Interviewer: What surface does this minibinder cover on the Flavobacterium Activator of Hsp90 ATPase-like protein?

Designer: A patch of helices, strands and loops, rich in methionines and aromatic rings, with charged side chains among them. All structures and outcomes here are predictions; no binder was made or tested.

Interviewer: The target sequence is: MSAKIIHKTVNLKASPERVWQVLLESPYIEEWYAEFGEDLKVETDWSPGSKYRVVDKNGFGMIGKIAENVPMKTLSIEPEGMVKDHKDDFESAEAKQLKGNRETYWLSETAEGTKLDIESACSEEYADMMADMWDKALVIIKKLSEK

The 69-residue starting binder is: SAEELFEEAKELFESSNEAFLDYVAELREELAEAEEEGDEETAEELEEALKDINRYVITHVFFGKPEDQ

The two are predicted to dock like this:
Amino acid sequence: MSAKIIHKTVNLKASPERVWQVLLESPYIEEWYAEFGEDLKVETDWSPGSKYRVVDKNGFGMIGKIAENVPMKTLSIEPEGMVKDHKDDFESAEAKQLKGNRETYWLSETAEGTKLDIESACSEEYADMMADMWDKALVIIKKLSEK
Amino acid sequence: SAEELFEEAKELFESSNEAFLDYVAELREELAEAEEEGDEETAEELEEALKDINRYVITHVFFGKPEDQ
Repeated sequence: MSAKIIHKTVNLKASPERVWQVLLESPYIEEWYAEFGEDLKVETDWSPGSKYRVVDKNGFGMIGKIAENVPMKTLSIEPEGMVKDHKDDFESAEAKQLKGNRETYWLSETAEGTKLDIESACSEEYADMMADMWDKALVIIKKLSEK
Repeated sequence: SAEELFEEAKELFESSNEAFLDYVAELREELAEAEEEGDEETAEELEEALKDINRYVITHVFFGKPEDQ
């Protein structure tokens, strides 16, 4: 069974510094993450190898690690499992199926600002829903970045 | 019941992105109304359903779908 790779590209009239801020920092990240789930909060210190937890108010979410962080250029996250009832779950079938996936952001400076590329893995069954959620999140990212 | 609300959301999620999002928005609105009116039983039911729906979405969309049996 093969996963689908969602690739999105958007040109933003904003500096790479502002785009990076919108992608990583509160309250901006919570605003566009809302397109993927209610009340999602990010818990990480952003250093390569550190935990990357995305958890809602009820203790449900995803746990992974920062695979790469080159400020204002590349952020890559490797999911490792789920969070259930505020506890990390690396052993369930749900958790194990996330292994090998990656979510990566690239920023490139352009004459008008920044080009943002995103790649994310999802199952073929849900690729259309995932692509739609990303499109909506990117509208928010653009809005926040460009003012 | 919370289970019935969740199963409805699952069916919509698998068939229509727009219908799913509209349904979830309706449930959130109903929860807000139940909380404002002090209808604790309805609010609990809706909160439980929304929690299960949110977990389902996170599990299947944000970082890929678990391959289950």

Does the binder mutation E67->D disrupt association?

Designer: No, predicted association is about the same. Either acid in this loop position only grazes target Q97, so shortening it probably matters little. The start remains the incumbent, the best design so far, on which each candidate is built.

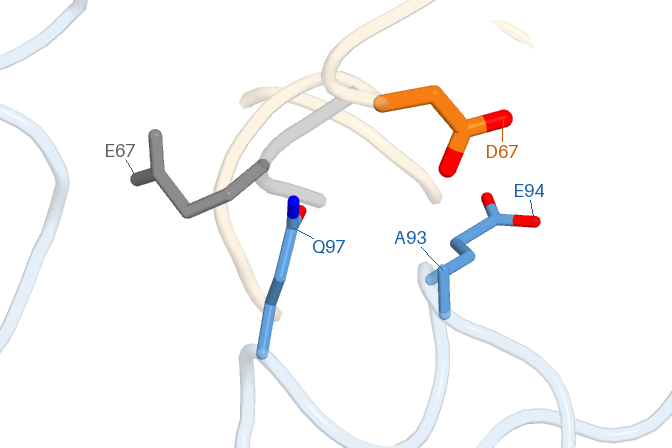
E67->D near target E94 and Q97, overlaid with the old side chain gray, the new orange and target residues blue. Each close-up shows one of several predicted models, with close polar atoms joined by dashes; only those that persist from model to model count as bonds in the text.

Interviewer: Is E14->Y + L21->Q + E67->M harmful or helpful?

Designer: Neither, by prediction. Y14 removes a like-charge pairing with target E125 and hydrogen-bonds to target Y126, while Q21 and M67 hardly engage. The binder shifts and its F62 leaves target Y33, so gains and losses may cancel.

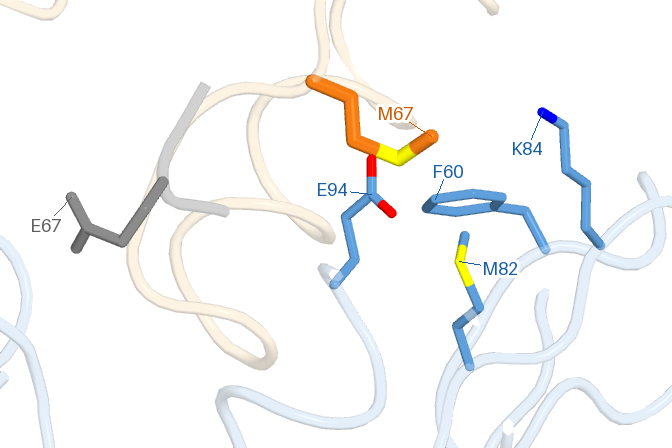
E67->M, overlaid near target M82 and E94.

Interviewer: Is L21->I + F62->L + E67->Y favourable or unfavourable for binding?

Designer: Neither; it computes as neutral. It removes the binder ring lying against target Y33, F36 and V54, but its placement is too uncertain to show whether leucine substitutes.

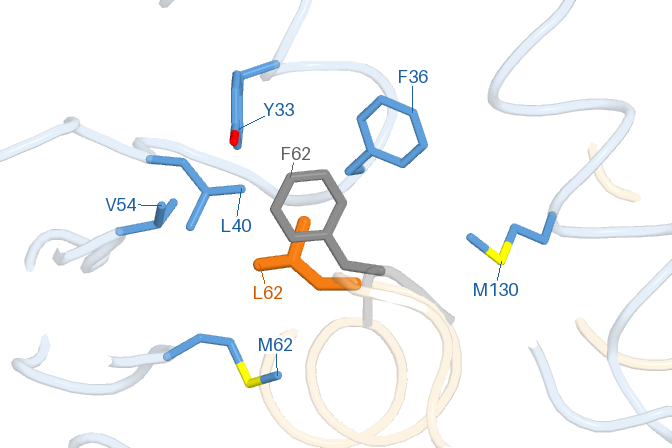
F62->L among target Y33, F36 and V54.

Interviewer: Does N17->E + P66->V + E67->L disrupt association?

Designer: Yes, it is predicted to. Binder N17 hydrogen-bonds to the backbone of target D128, and binder P66 rests on target Q97. Glutamate may be unwelcome beside that aspartate, but no reliable pose supports the guess.

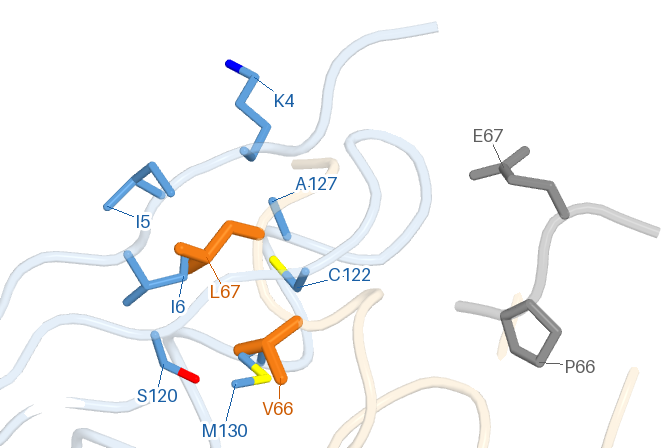
P66->V and E67->L on the earlier pose, near target I5, C122 and A127.

Interviewer: Is F20->Y + V61->M + K65->E harmful or helpful?

Designer: Harmful, the prediction says. Binder F20 lies on target M129, and binder V61 fits among target Y126, M130 and M133. Methionine might crowd that space, though the new arrangement is unresolved.

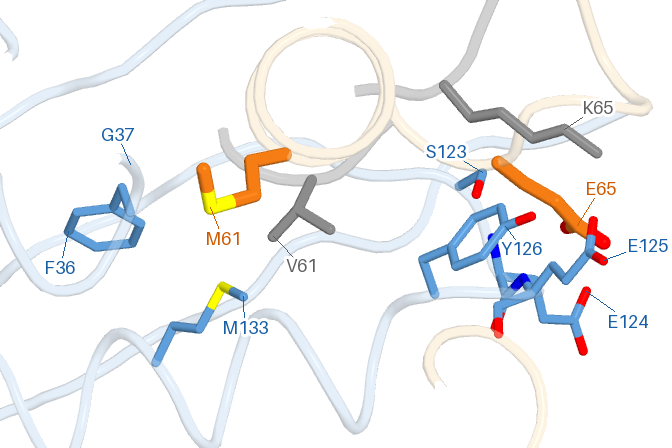
V61->M and K65->E on the earlier pose, near target F36, E125 and M133.

Interviewer: State whether F20->I + R28->K + V61->L is favourable or unfavourable.

Designer: Unfavourable, as modelled. It alters those same two nonpolar contacts, plus the binder's salt bridge to target E38. Without a dependable pose, I cannot divide the blame.

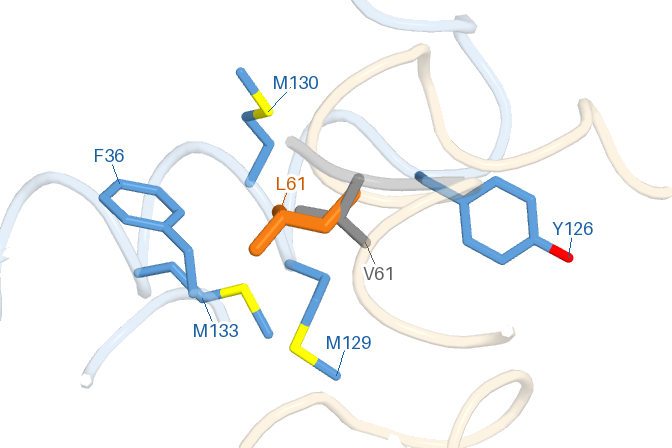
V61->L on the earlier pose, among target Y126, M130 and M133.

Interviewer: Does Y56->R disrupt association?

Designer: Yes, predicted association weakens. The binder's tyrosine hydrogen-bonds to target Y126. A flexible cation may replace its ring poorly, but the candidate cannot be placed well enough to tell.

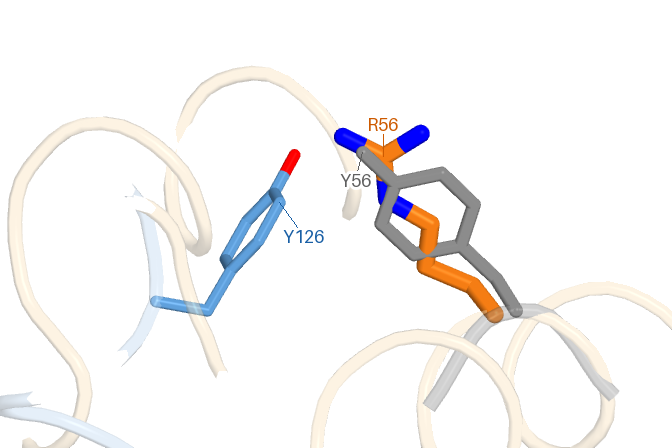
Y56->R on the earlier pose, beside target Y126.

Interviewer: Is L21->F harmful or helpful?

Designer: Helpful, by prediction, and it becomes the incumbent. Leucine only brushes target D132 and K136; phenylalanine presses against both, and against target M129 and M133. Aromatic rings pair well with methionine's polarizable sulfur, which plausibly explains the gain, even though the binder shifts and loses its Y56 hydrogen bond.

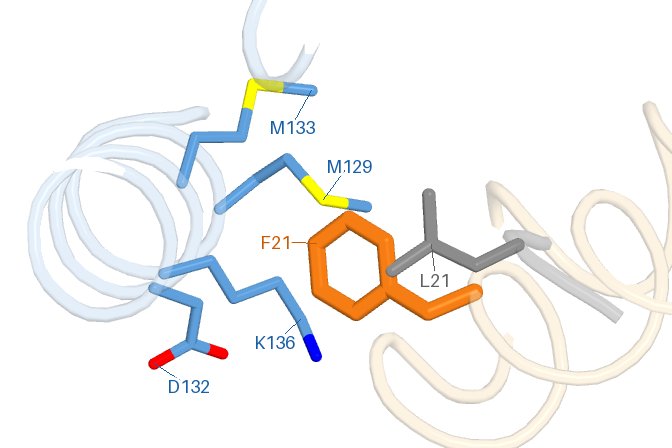
L21->F beside target M129, D132, M133 and K136.

Interviewer: Is E14->D + K51->V + I58->T favourable or unfavourable?

Designer: Unfavourable in the model. The shorter D14 loses the incumbent's hydrogen bond to target Y126, and V51 scarcely reaches target N58. T58 still meets target F60, but offers less nonpolar surface. Any of these could contribute.

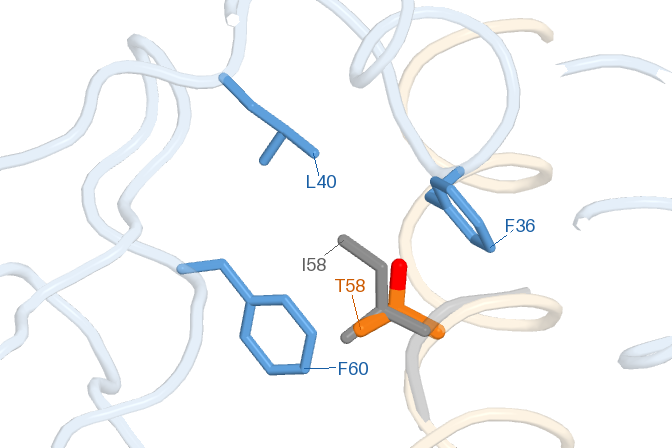
I58->T near target F36, L40 and F60.

Interviewer: Does N17->P disrupt association?

Designer: Yes, computed association suffers. Proline touches target D128, M129 and D132, but cannot make the hydrogen bond that asparagine now donates to D132. The pose also shifts, drawing binder F21 off that aspartate. Extra packing apparently fails to compensate.

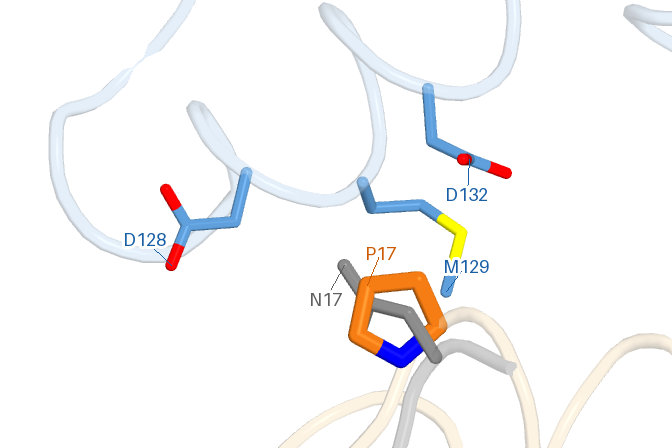
N17->P beside target D128, M129 and D132.

Interviewer: Is F63->K harmful or helpful?

Designer: Harmful, as predicted. The binder's ring occupies a largely greasy patch around target M62, M82 and L98. Lysine leaves it for target Q97 and a backbone hydrogen bond with target S123, probably because burying a charge is costly.

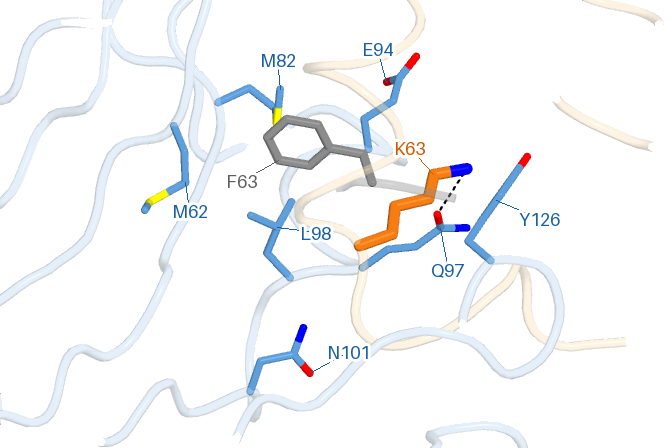
F63->K near target M62, M82, Q97 and L98.

Interviewer: State whether E14->L + F20->S + F62->H is favourable or unfavourable.

Designer: Neither; the prediction looks neutral, so the incumbent stays. L14 lies against target E125 and Y126, and S20 gives up what is now only a faint touch on target M129. H62 meets target Y33 and F36 and hydrogen-bonds to target E103, suggesting a polar ring is tolerable there.

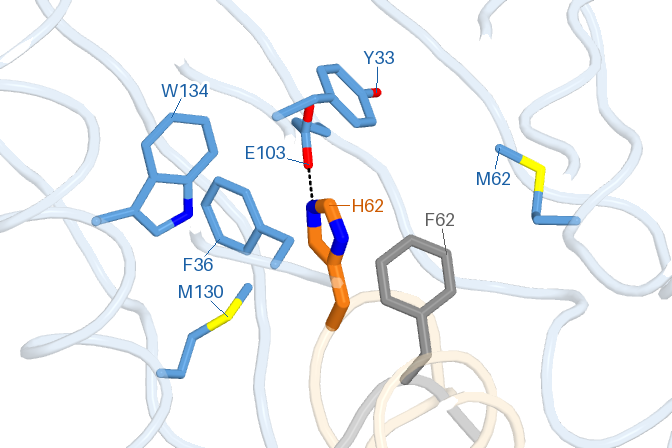
F62->H among target Y33, F36, E103 and M130.

Interviewer: Does E14->F + N17->R disrupt association?

Designer: Yes, weaker association is expected. F14 trades a hydrogen bond for packing at target Y126, and R17 forms salt bridges with target D128 and D132. That looks attractive, but the binder shifts, and its F62 and F63 lose some contacts. Those distant losses may outweigh the bridges.

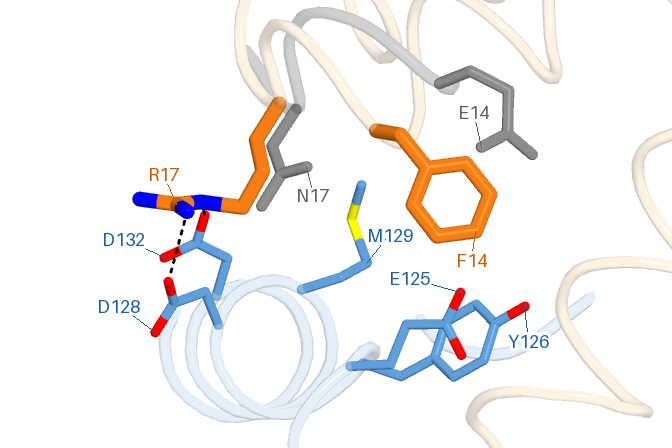
E14->F and N17->R near target Y126, D128 and D132.

Interviewer: Is F63->L + K65->L harmful or helpful?

Designer: Helpful, by a large predicted margin, and both join F21 in the incumbent. L63 keeps hold of target M62, M82 and L98. Binder position 65 moves from target Y126 to target E94, Q97 and L98, and binder Y56 regains its hydrogen bond. Two leucines may cover this region better than a ring and a lysine, though neither can be credited alone.

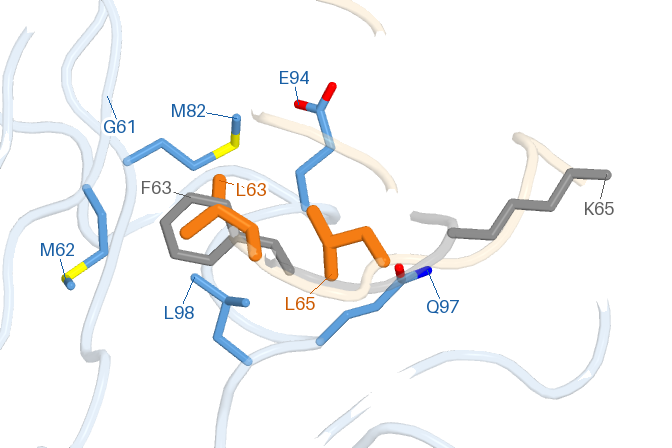
F63->L and K65->L, overlaid near target M62, M82, Q97 and L98.

Interviewer: Is E14->M + R55->P favourable or unfavourable?

Designer: Strongly unfavourable, as computed. Binder E14 has little contact in this incumbent, whereas binder R55 leans on target F60 from within the third helix. Proline probably distorts that helix, but there is no trustworthy pose to confirm it.

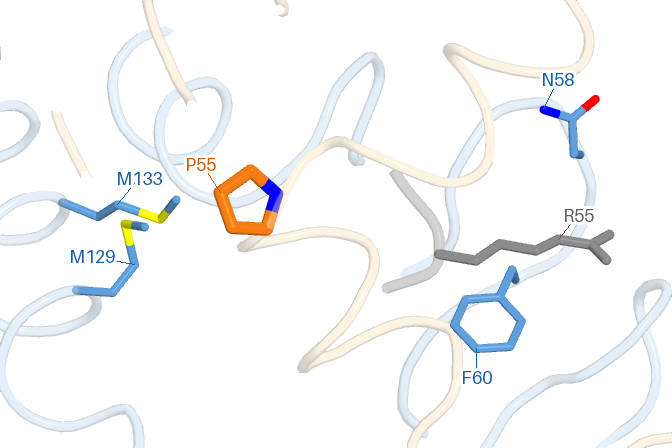
R55->P on the earlier pose, near target N58 and F60.

Interviewer: Does K51->S + V61->Y + G64->S disrupt association?

Designer: Yes, severely, in the prediction. S51 nearly loses target N58. Y61 keeps target M133 but loses valine's contacts with target F36 and M130, perhaps through bulk. S64 exchanges glycine's backbone hydrogen bonds to target S2 and S123 for a bond to target A121.

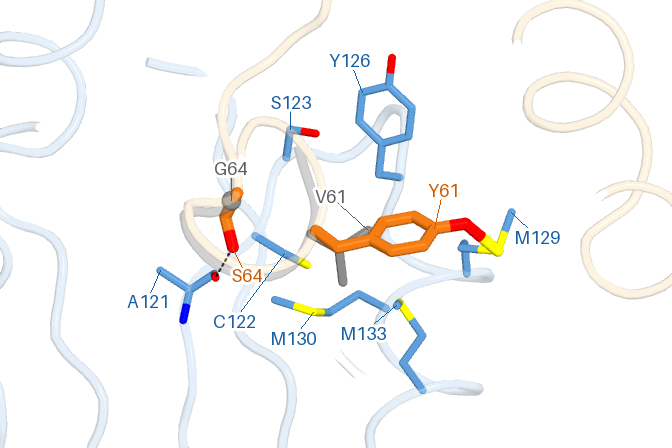
V61->Y and G64->S near target A121, S123, M130 and M133.

Interviewer: Is A25->R + L31->R + E67->S harmful or helpful?

Designer: Helpful, according to the model, and all three are kept. R25, like the alanine, makes no lasting contact. R31 adds a salt bridge to target E38, although it approaches the target's positive K57. S67 removes a negative charge beside target E125 and adds a hydrogen bond to it. Better charge matching is a reasonable inference for the set.

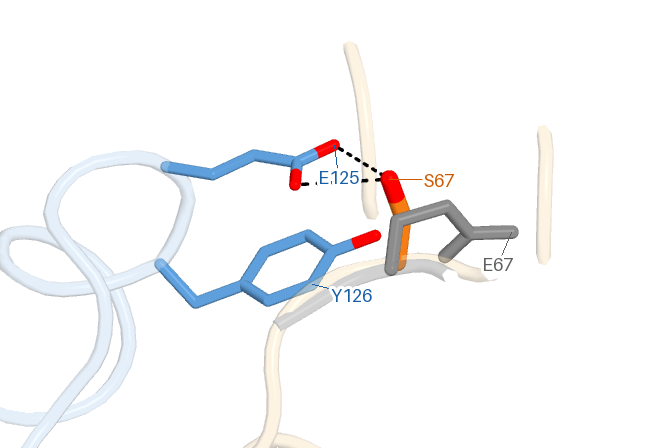
E67->S beside target E125 and Y126.

Interviewer: Which design is best overall?

Designer: The one carrying L21->F + A25->R + L31->R + F63->L + K65->L + E67->S, predicted to bind far better than the start: SAEELFEEAKELFESSNEAFFDYVRELREERAEAEEEGDEETAEELEEALKDINRYVITHVFLGLPSDQ

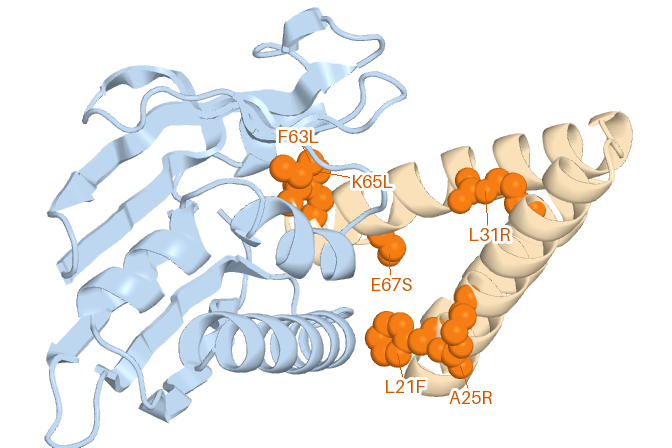
The final complex, with the target pale blue, the binder pale orange and mutated side chains as orange spheres.

Interviewer: What does this target want from a binder?

Designer: The predictions favour broad nonpolar coverage: an aromatic ring at binder position 21 against target M129 and M133, and leucines at binder 63 and 65 around target M82 and L98. Between them, binder I58, V61 and F62 cover target F60, M130 and F36. Polar support comes from binder N17 bonding to target D132, binder N54 to target D56, binder S67 to target E125, and the binder's arginines 28 and 31 pairing with target E38.

They disfavour lysine at binder 63, arginine at 56 and proline at 17. Larger side chains at 61, proline at 55 and replacing glycine 64 also look risky, although those mutations appear only alongside others.